The starting design was a 75-residue minibinder set against a NodB homology domain-containing protein from Gammaproteobacteria, and it sat mostly on the target's loops.

Target sequence: MSIIKSPIVYLSGKNKLHPIDMFDTFDWIMDVSEKHNLKSAFYFICGHTDPVYDADYKPEDIAIRKLLWQIHARGDEIGLHPSYNTYLQPQLIAQEFNRLRNLCDEEGIQQAEWGGRMHYLRWQQPITLQAWNDAKLSYDSTLGYADRAGFRCGTCYEYPAFNPITKRILDIRIRPLIVMECSVISIANMGLKIGTESTDKILQLKENCRSVGGCFTLLWHNSEFESVAKKAMYQTILKY

Starting binder: MKKYDIEKVKELDINAYDEDNNPLILLKDEDGKVLFSADKEAYGVPDDDDDDEELFEYIIKNFGKKFLKKLLGII

Co-folded model of the target and the binder:
Amino acid sequence: MSIIKSPIVYLSGKNKLHPIDMFDTFDWIMDVSEKHNLKSAFYFICGHTDPVYDADYKPEDIAIRKLLWQIHARGDEIGLHPSYNTYLQPQLIAQEFNRLRNLCDEEGIQQAEWGGRMHYLRWQQPITLQAWNDAKLSYDSTLGYADRAGFRCGTCYEYPAFNPITKRILDIRIRPLIVMECSVISIANMGLKIGTESTDKILQLKENCRSVGGCFTLLWHNSEFESVAKKAMYQTILKY
Amino acid sequence: MKKYDIEKVKELDINAYDEDNNPLILLKDEDGKVLFSADKEAYGVPDDDDDDEELFEYIIKNFGKKFLKKLLGII
Repeated sequence: MSIIKSPIVYLSGKNKLHPIDMFDTFDWIMDVSEKHNLKSAFYFICGHTDPVYDADYKPEDIAIRKLLWQIHARGDEIGLHPSYNTYLQPQLIAQEFNRLRNLCDEEGIQQAEWGGRMHYLRWQQPITLQAWNDAKLSYDSTLGYADRAGFRCGTCYEYPAFNPITKRILDIRIRPLIVMECSVISIANMGLKIGTESTDKILQLKENCRSVGGCFTLLWHNSEFESVAKKAMYQTILKY
Repeated sequence: MKKYDIEKVKELDINAYDEDNNPLILLKDEDGKVLFSADKEAYGVPDDDDDDEELFEYIIKNFGKKFLKKLLGII
């Protein structure tokens, strides 16, 4: 049985979020996912621990509340994007998750599972992993390569986390990140051309996941849909 | 990524590196054939001098094949 999870799209750590562009882009992302019977996950920054890398929006902004409800109403997932300097700060991770949960409670939004991904993929064993577990998040999808695509965890399956210091299997699950779009197309990283070259690379990894009945987890920054070529690439990846 | 036979896993190697000198964790069969390869840091095996063969045995003894099946992509 082949299991293909929805591509994971999150609110990037880009410094600015333009309200008009925000509604059009997120609506399009959800339209494409629905066309292919997929669901998206949207991760929100709920802190501001770095003035350069963290987003300028507050999750309580009226536009963000509207977006959260639209995501929920369409059956998509809301999750946490802990801010840049929280990866070694268990109390701050918990605080940011509680902030998101309180906001969602105010909006009447309920989810069975809550996951996310650390900002800039910053992560250190065991402190980050233990912090997510203790905060009662359901899964952590931080573990992927920053500068290339592939199976950093050696698998595409979710698996229970392990704390090697305490020798305990945790309740938090690791959801391996297989592809981040900028790892493939950015010249500083793999530098593959947008179009057939980059799309074929990503589809090969997707097929590798399919061949073992696994989960293909894709990160595509919401700010990276500015061109027809990138939109076409995304649609092709989701279709096949 | 390939399907693996969990019953063939006989050795944990924490002293391997890829061509870019990134530390790896490997699972090998009796003949030393690599069955599974992953970034060492992803599994909580630190880069320092700690010997984690004890960790592998601890996982097998206490958490069983269910954990390894999920890790190796076998449900």

The binder's fourth strand ran along target Arg152 to Gly154, with binder Asp39 holding Arg152 through both a backbone hydrogen bond and a salt bridge. Binder Leu55, Tyr58, Ile59 and Phe63 gathered around target Phe162, while binder Met1 and Leu71 lay near target Thr155. All structures and effects here came from comparing predicted interfaces, and none was measured. Every change was made in the binder and judged against the reference, the best design up to that point.

Ala42Val+Gly64Pro+Phe67Thr ranked higher than the start and became the reference. In the loop after the fourth strand, Ala42 had touched target Leu143; valine instead rested against Arg152 and Cys153 and made a backbone hydrogen bond to Gln125. Pro64 reached target Tyr157, as did Thr67, whose predecessor had lain on Pro160. The pose shifted: binder Glu41 met target Trp123, binder Asp52 and Glu54 met Lys167, and binder Met1 left Phe151, Thr155 and Cys156. A fuller side chain at 42 and a stiffer loop at 64 may both have helped, but their effects could not be separated.

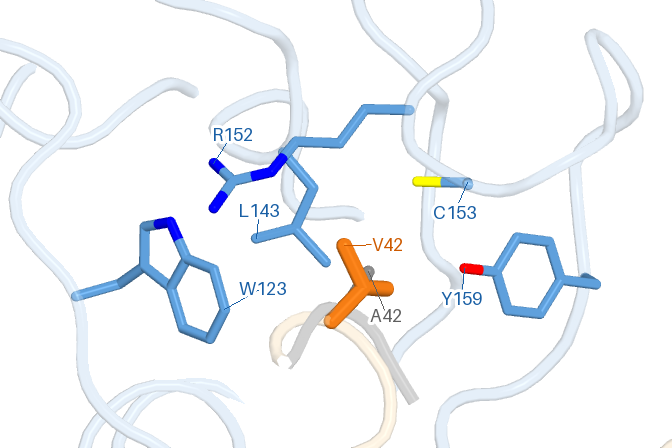
Ala42Val near target Leu143, Arg152 and Cys153, with the old side chain gray, the new one orange and target residues blue. Each close-up shows one of several predicted models, with close polar atoms joined by dashes; the text counts only contacts that most of the models share.

Asp39Gly+Tyr43Phe+Phe63Ala came out far behind in the prediction, with no reliable placement of the binder. The changes removed the carboxylate that paired with target Arg152, the hydroxyl of a tyrosine that hydrogen-bonded to the Cys153 backbone, and a ring that now covered Thr155 and Tyr159. Any of these losses could have unsettled the interface.

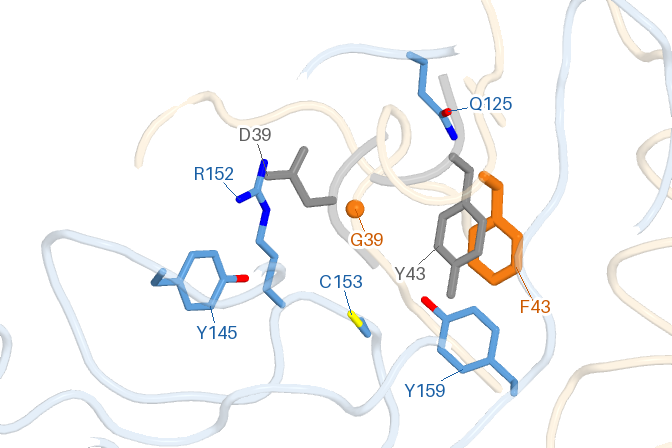
Tyr43Phe and Asp39Gly with target Arg152, Cys153 and Tyr159.

Glu41Asn+Tyr43Ile+Asp52Ser also ranked much lower. Neutral Asn41 only grazed target Trp123 and Arg152, where glutamate had leaned on the first and formed a salt bridge with the second. Ile43 made a backbone hydrogen bond to target Gln125 but gave up the tyrosine's hold on Cys153 and Tyr159, and Ser52 lost the salt bridge to Lys167. Taking acids away from the target's basic residues probably added to the cost of losing the ring.

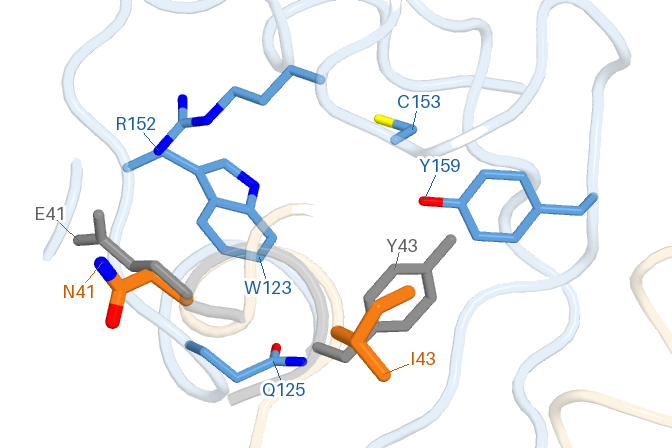
Tyr43Ile and Glu41Asn with target Trp123, Arg152, Cys153 and Tyr159.

With Lys65Gly+Lys66Gly+Lys69Asp the design came out ahead, and this mutant became the reference. None of these positions, in the loop before the second helix and in the helix itself, touched the target consistently before or after. Binder Leu71, however, gained a backbone hydrogen bond to target Asn208. The effect was presumably indirect: glycines may have let the helix settle differently, or less positive charge may have suited a surface bearing arginine and lysine.

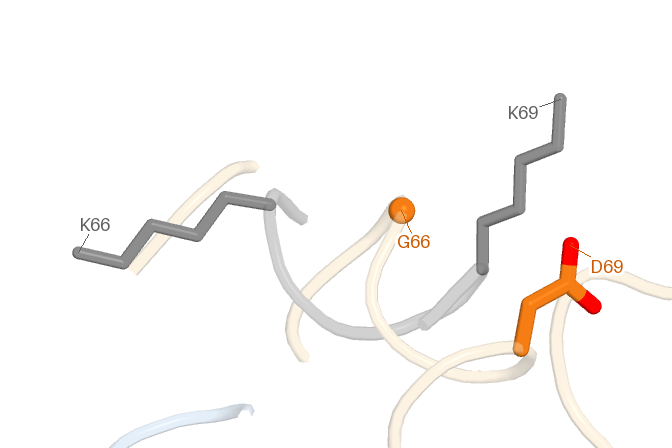
Lys66Gly and Lys69Asp, with the old binder laid onto the new pose and no target residue close enough to draw.

Val42Ala+Phe63Tyr+Asp69Lys fell far behind. Back as alanine, residue 42 merely brushed target Gln125, Arg152 and Cys153. Tyr63 lost the phenylalanine's contact with Thr155 and Tyr159, perhaps because a hydroxyl was hard to fit there, and residue 69 stayed clear of the target. The second helix loosened too, as binder Lys70 left target Val212 and Leu71 left Thr155 and Asn208.

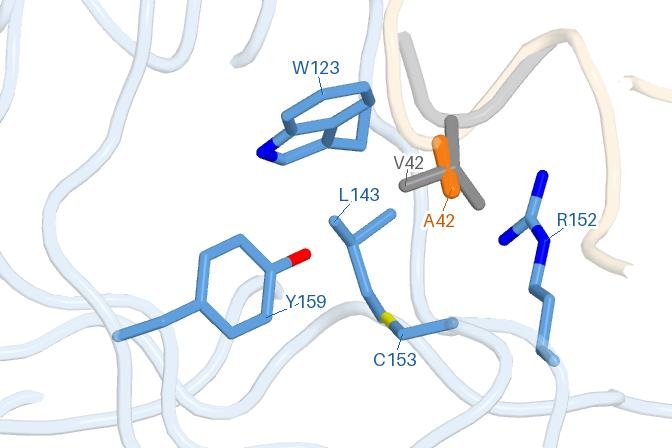
Val42Ala beside target Leu143, Arg152 and Cys153.

The mutant Asp20Ser+Phe36Gln+Lys70Glu ranked lower. On the fourth strand, Gln36 scarcely reached target Gly154, which the phenylalanine had covered. Glycine leaves the backbone exposed, and a flat ring probably suits that surface better than a flexible amide. Glu70 kept its contact with target Val212 despite the reversed charge, Ser20 lost only a faint touch on Arg148, and binder Leu71 came off Thr155.

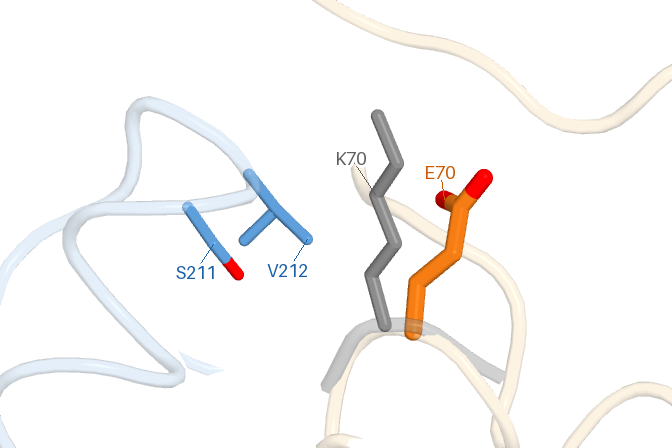
Lys70Glu next to target Ser211 and Val212.

Asp18Thr+Glu54Lys+Phe63Met came out well behind the reference. Thr18, on the second strand, could not keep the salt bridge to target Arg148. Lys54, in the first helix, no longer met target Lys167, as might be expected of like charges. Met63 retained Thr155 but not Tyr159, suggesting that a flexible chain was an incomplete substitute for the ring. Binder Val42 picked up target Leu143, but Asn62 lost Pro160 and Leu71 lost Phe151 and Thr155.

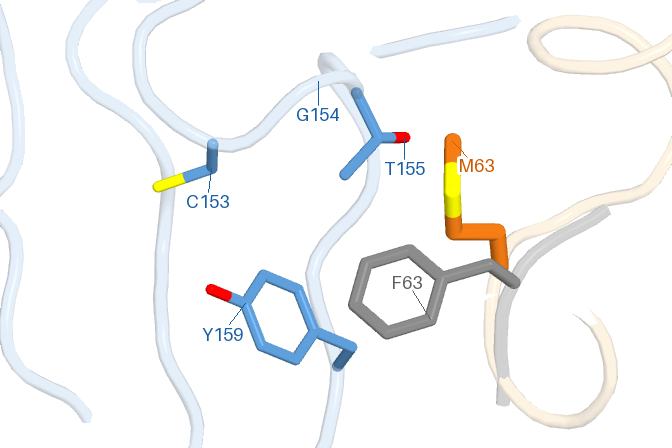
Phe63Met with target Thr155 and Tyr159.

Phe36Pro+Tyr58Trp+Leu71Ile ranked far lower, and the binder's position became uncertain. Proline removed the ring over target Gly154 and is a poor fit for most strands. Tyr58 had hydrogen-bonded to the target's Pro160 backbone while lying against Ala161, Phe162 and Ile169, an arrangement that tryptophan might not reproduce. Leu71 had nestled among target Phe151, Thr155 and Cys156, where isoleucine would present a different shape. No single cause could be picked out.

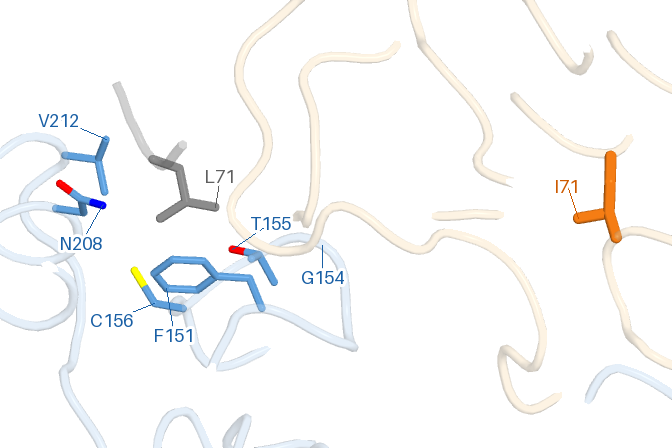
Leu71Ile, laid onto the earlier design's pose, among target Phe151, Thr155, Cys156 and Asn208.

The prediction put Ala38Tyr+Leu55Trp+Gly73His far behind. Ala38 had sat against target Cys153, yet the larger tyrosine hardly touched it. Neighboring contacts went too: binder Phe36 with Gly154, Val42 with Cys153, and the backbone hydrogen bond from Asp39 to Arg152, although Val42 gained Leu143. This pattern suggested that bulk at 38 pushed the strand away. Trp55 still lay on target Phe162, and His73 lost the glycine's faint contact with Asn208.

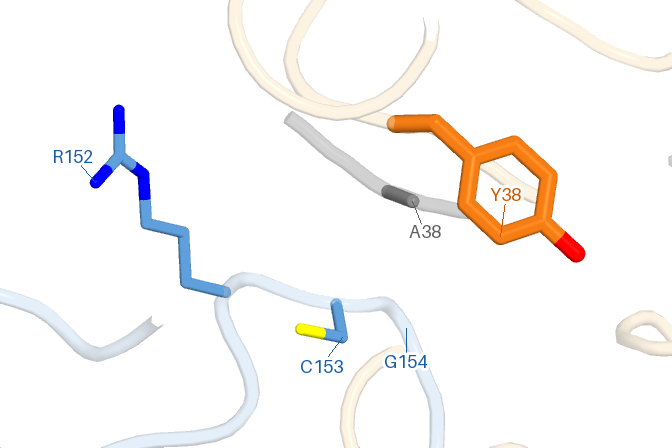
Ala38Tyr facing target Arg152, Cys153 and Gly154.

On its own, Lys3Val ranked lower. In this reference the lysine, in the N-terminal loop, had no lasting contact with the target, and valine only skimmed Val212. The contacts did not explain the drop.

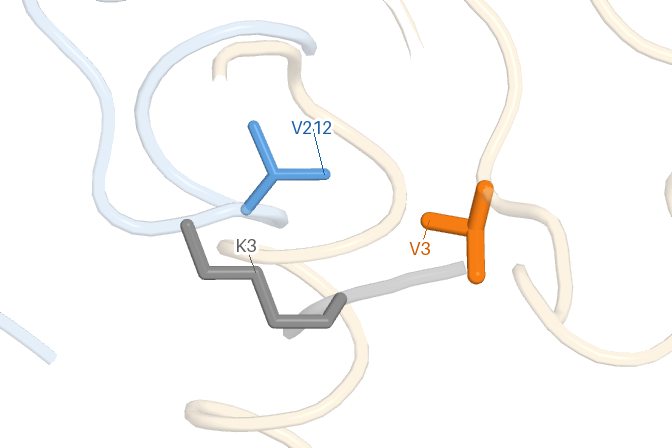
Lys3Val near target Val212, with the old binder laid onto the new pose.

Asp18Ser+Asn22Tyr+Glu41Met ranked much lower. On the third strand, Asn22 had only brushed target Arg148, whereas Tyr22 lay against Tyr145, Asp147, Arg148 and Arg152 and hydrogen-bonded to Asp147. Binder Asp20 also reached Arg148. But Ser18 and Met41 gave up the salt bridges to Arg148 and Arg152, and Met41 hardly met Trp123. The pose shifted, parting binder Ala38 from target Cys153, Glu54 from Lys167 and Leu55 from Phe162. The new patch evidently did not make up for the established contacts.

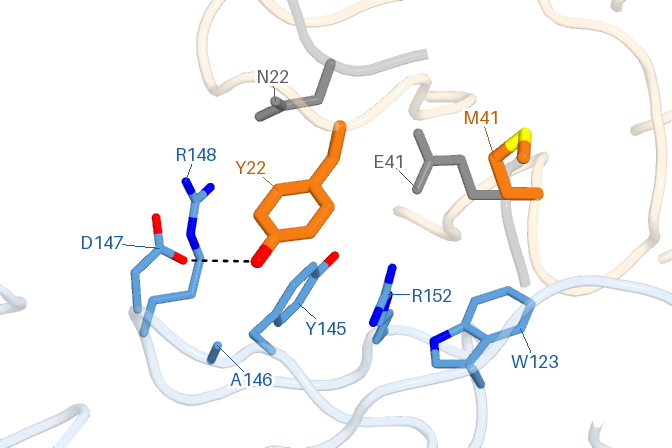
Asn22Tyr and Glu41Met with target Trp123, Tyr145, Asp147, Arg148 and Arg152.

Phe36Leu came out behind. Leucine still covered target Gly154, but binder Leu71 lost Thr155, as it had in the mutant carrying Gln36. This single change suggested that hydrophobicity alone was not enough at 36, and that the ring may also help seat the second helix.

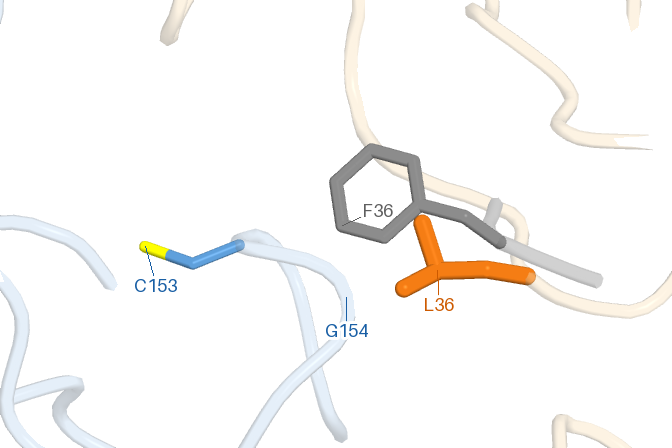
Phe36Leu over target Cys153 and Gly154.

For Glu41Asp+Gly44Ile+Leu71Val the ranking was far lower, and no dependable pose emerged. Aspartate kept the charge at 41 but shortened the reach toward target Arg152 and Trp123. Isoleucine added bulk to a loop where glycine had lightly touched target Gln125 and Pro164. Valine offered less side chain to fill the space by Phe151, Thr155 and Cys156. Each was a plausible contributor.

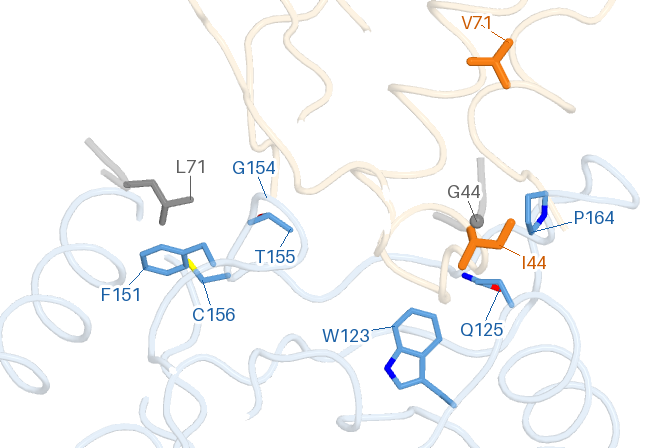
Leu71Val and Gly44Ile, laid onto the earlier design's pose, with target Gln125, Phe151, Thr155, Cys156 and Pro164.

Glu54Asp ranked higher and was carried forward as the reference. Both side chains rested against target Lys167 from the first helix, so the contacts did not account for the gain. The shorter acid may simply have fitted better while keeping the complementary charge that Lys54 had lacked.

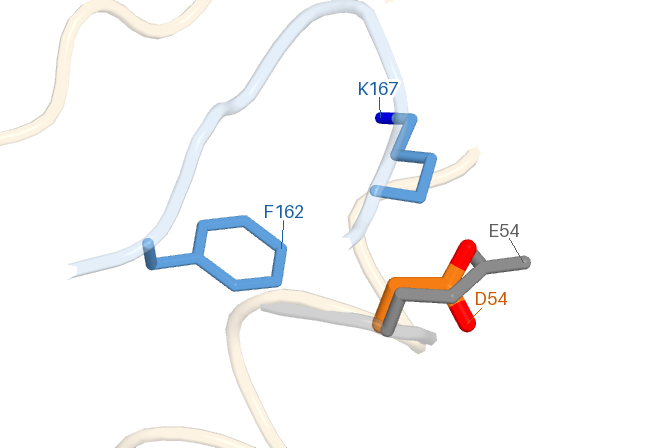
Glu54Asp beside target Phe162 and Lys167.

Tried on this new reference, Lys3Val again came out behind. Neither residue held a contact with the target. Binder Tyr58 gained contact with target Pro160, while Tyr43 stopped resting against Cys153, Thr67 against Val212 and Leu71 against Thr155. Lys3 may therefore matter through the binder's own structure, though the route was unclear.

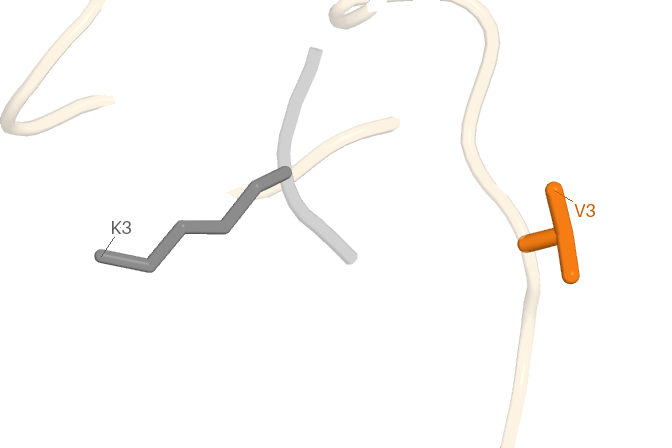
Lys3Val, with the old binder laid onto the new pose and no target residue within drawing range.

Tyr4Ser+Ile14Ser+Val45Ala ranked lower. These loop positions stayed off the target before and after, and the only interface difference was that binder Tyr58 reached target Tyr159. Trimming hydrophobic side chains may have weakened the binder's internal packing, but the contacts gave no explanation.

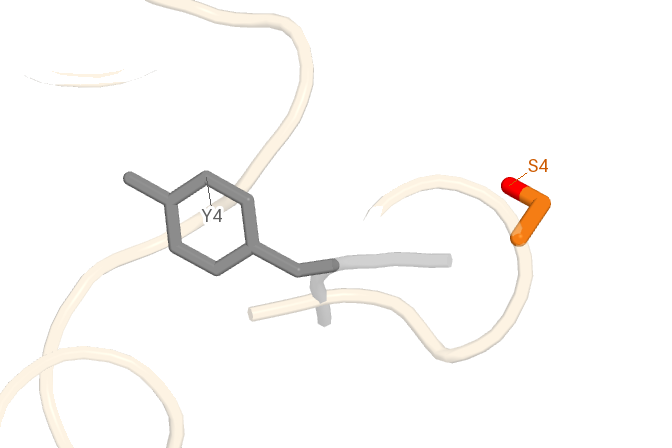
Tyr4Ser, with the old binder laid onto the new pose and no target residue near enough to show.

The best design overall was the Glu54Asp mutant, carrying Ala42Val+Glu54Asp+Gly64Pro+Lys65Gly+Lys66Gly+Phe67Thr+Lys69Asp. It ranked far higher than the start, and its interface was predicted with confidence.

Final binder: MKKYDIEKVKELDINAYDEDNNPLILLKDEDGKVLFSADKEVYGVPDDDDDDEDLFEYIIKNFPGGTLDKLLGII

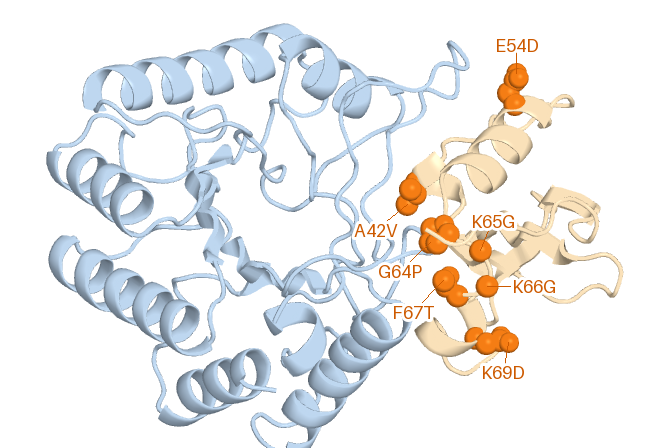
The final complex, with the target pale blue, the binder pale orange and the side chains that differ from the start as orange spheres.

On this target, the predictions favored a binder strand held close to Arg152, Cys153 and Gly154. That meant phenylalanine at binder position 36, a small side chain at 38, acids at 39 and 41 for Arg152, valine at 42, and tyrosine at 43 to hydrogen-bond with Cys153 and Tyr159. The adjoining surface was served by binder Leu55 and Tyr58 at target Phe162, Phe63 at Thr155 and Tyr159, Pro64 at Tyr157, and Leu71 at Phe151, Thr155 and Cys156. Acids suited the approach to target Lys167, with binder Asp54 against it and Asp49 forming a salt bridge in the final model.

The predictions disfavored removing acids that faced the target's arginines and lysine, crowding the strand, replacing the rings at 36, 43 and 63, reshaping Leu71, and having the original lysines at 65, 66 and 69. Even residues away from the interface, such as Lys3, were not free to change. Only the preferences at 3, 36 and 54 rested on single changes; the rest were inferred from combined mutants and modelled contacts.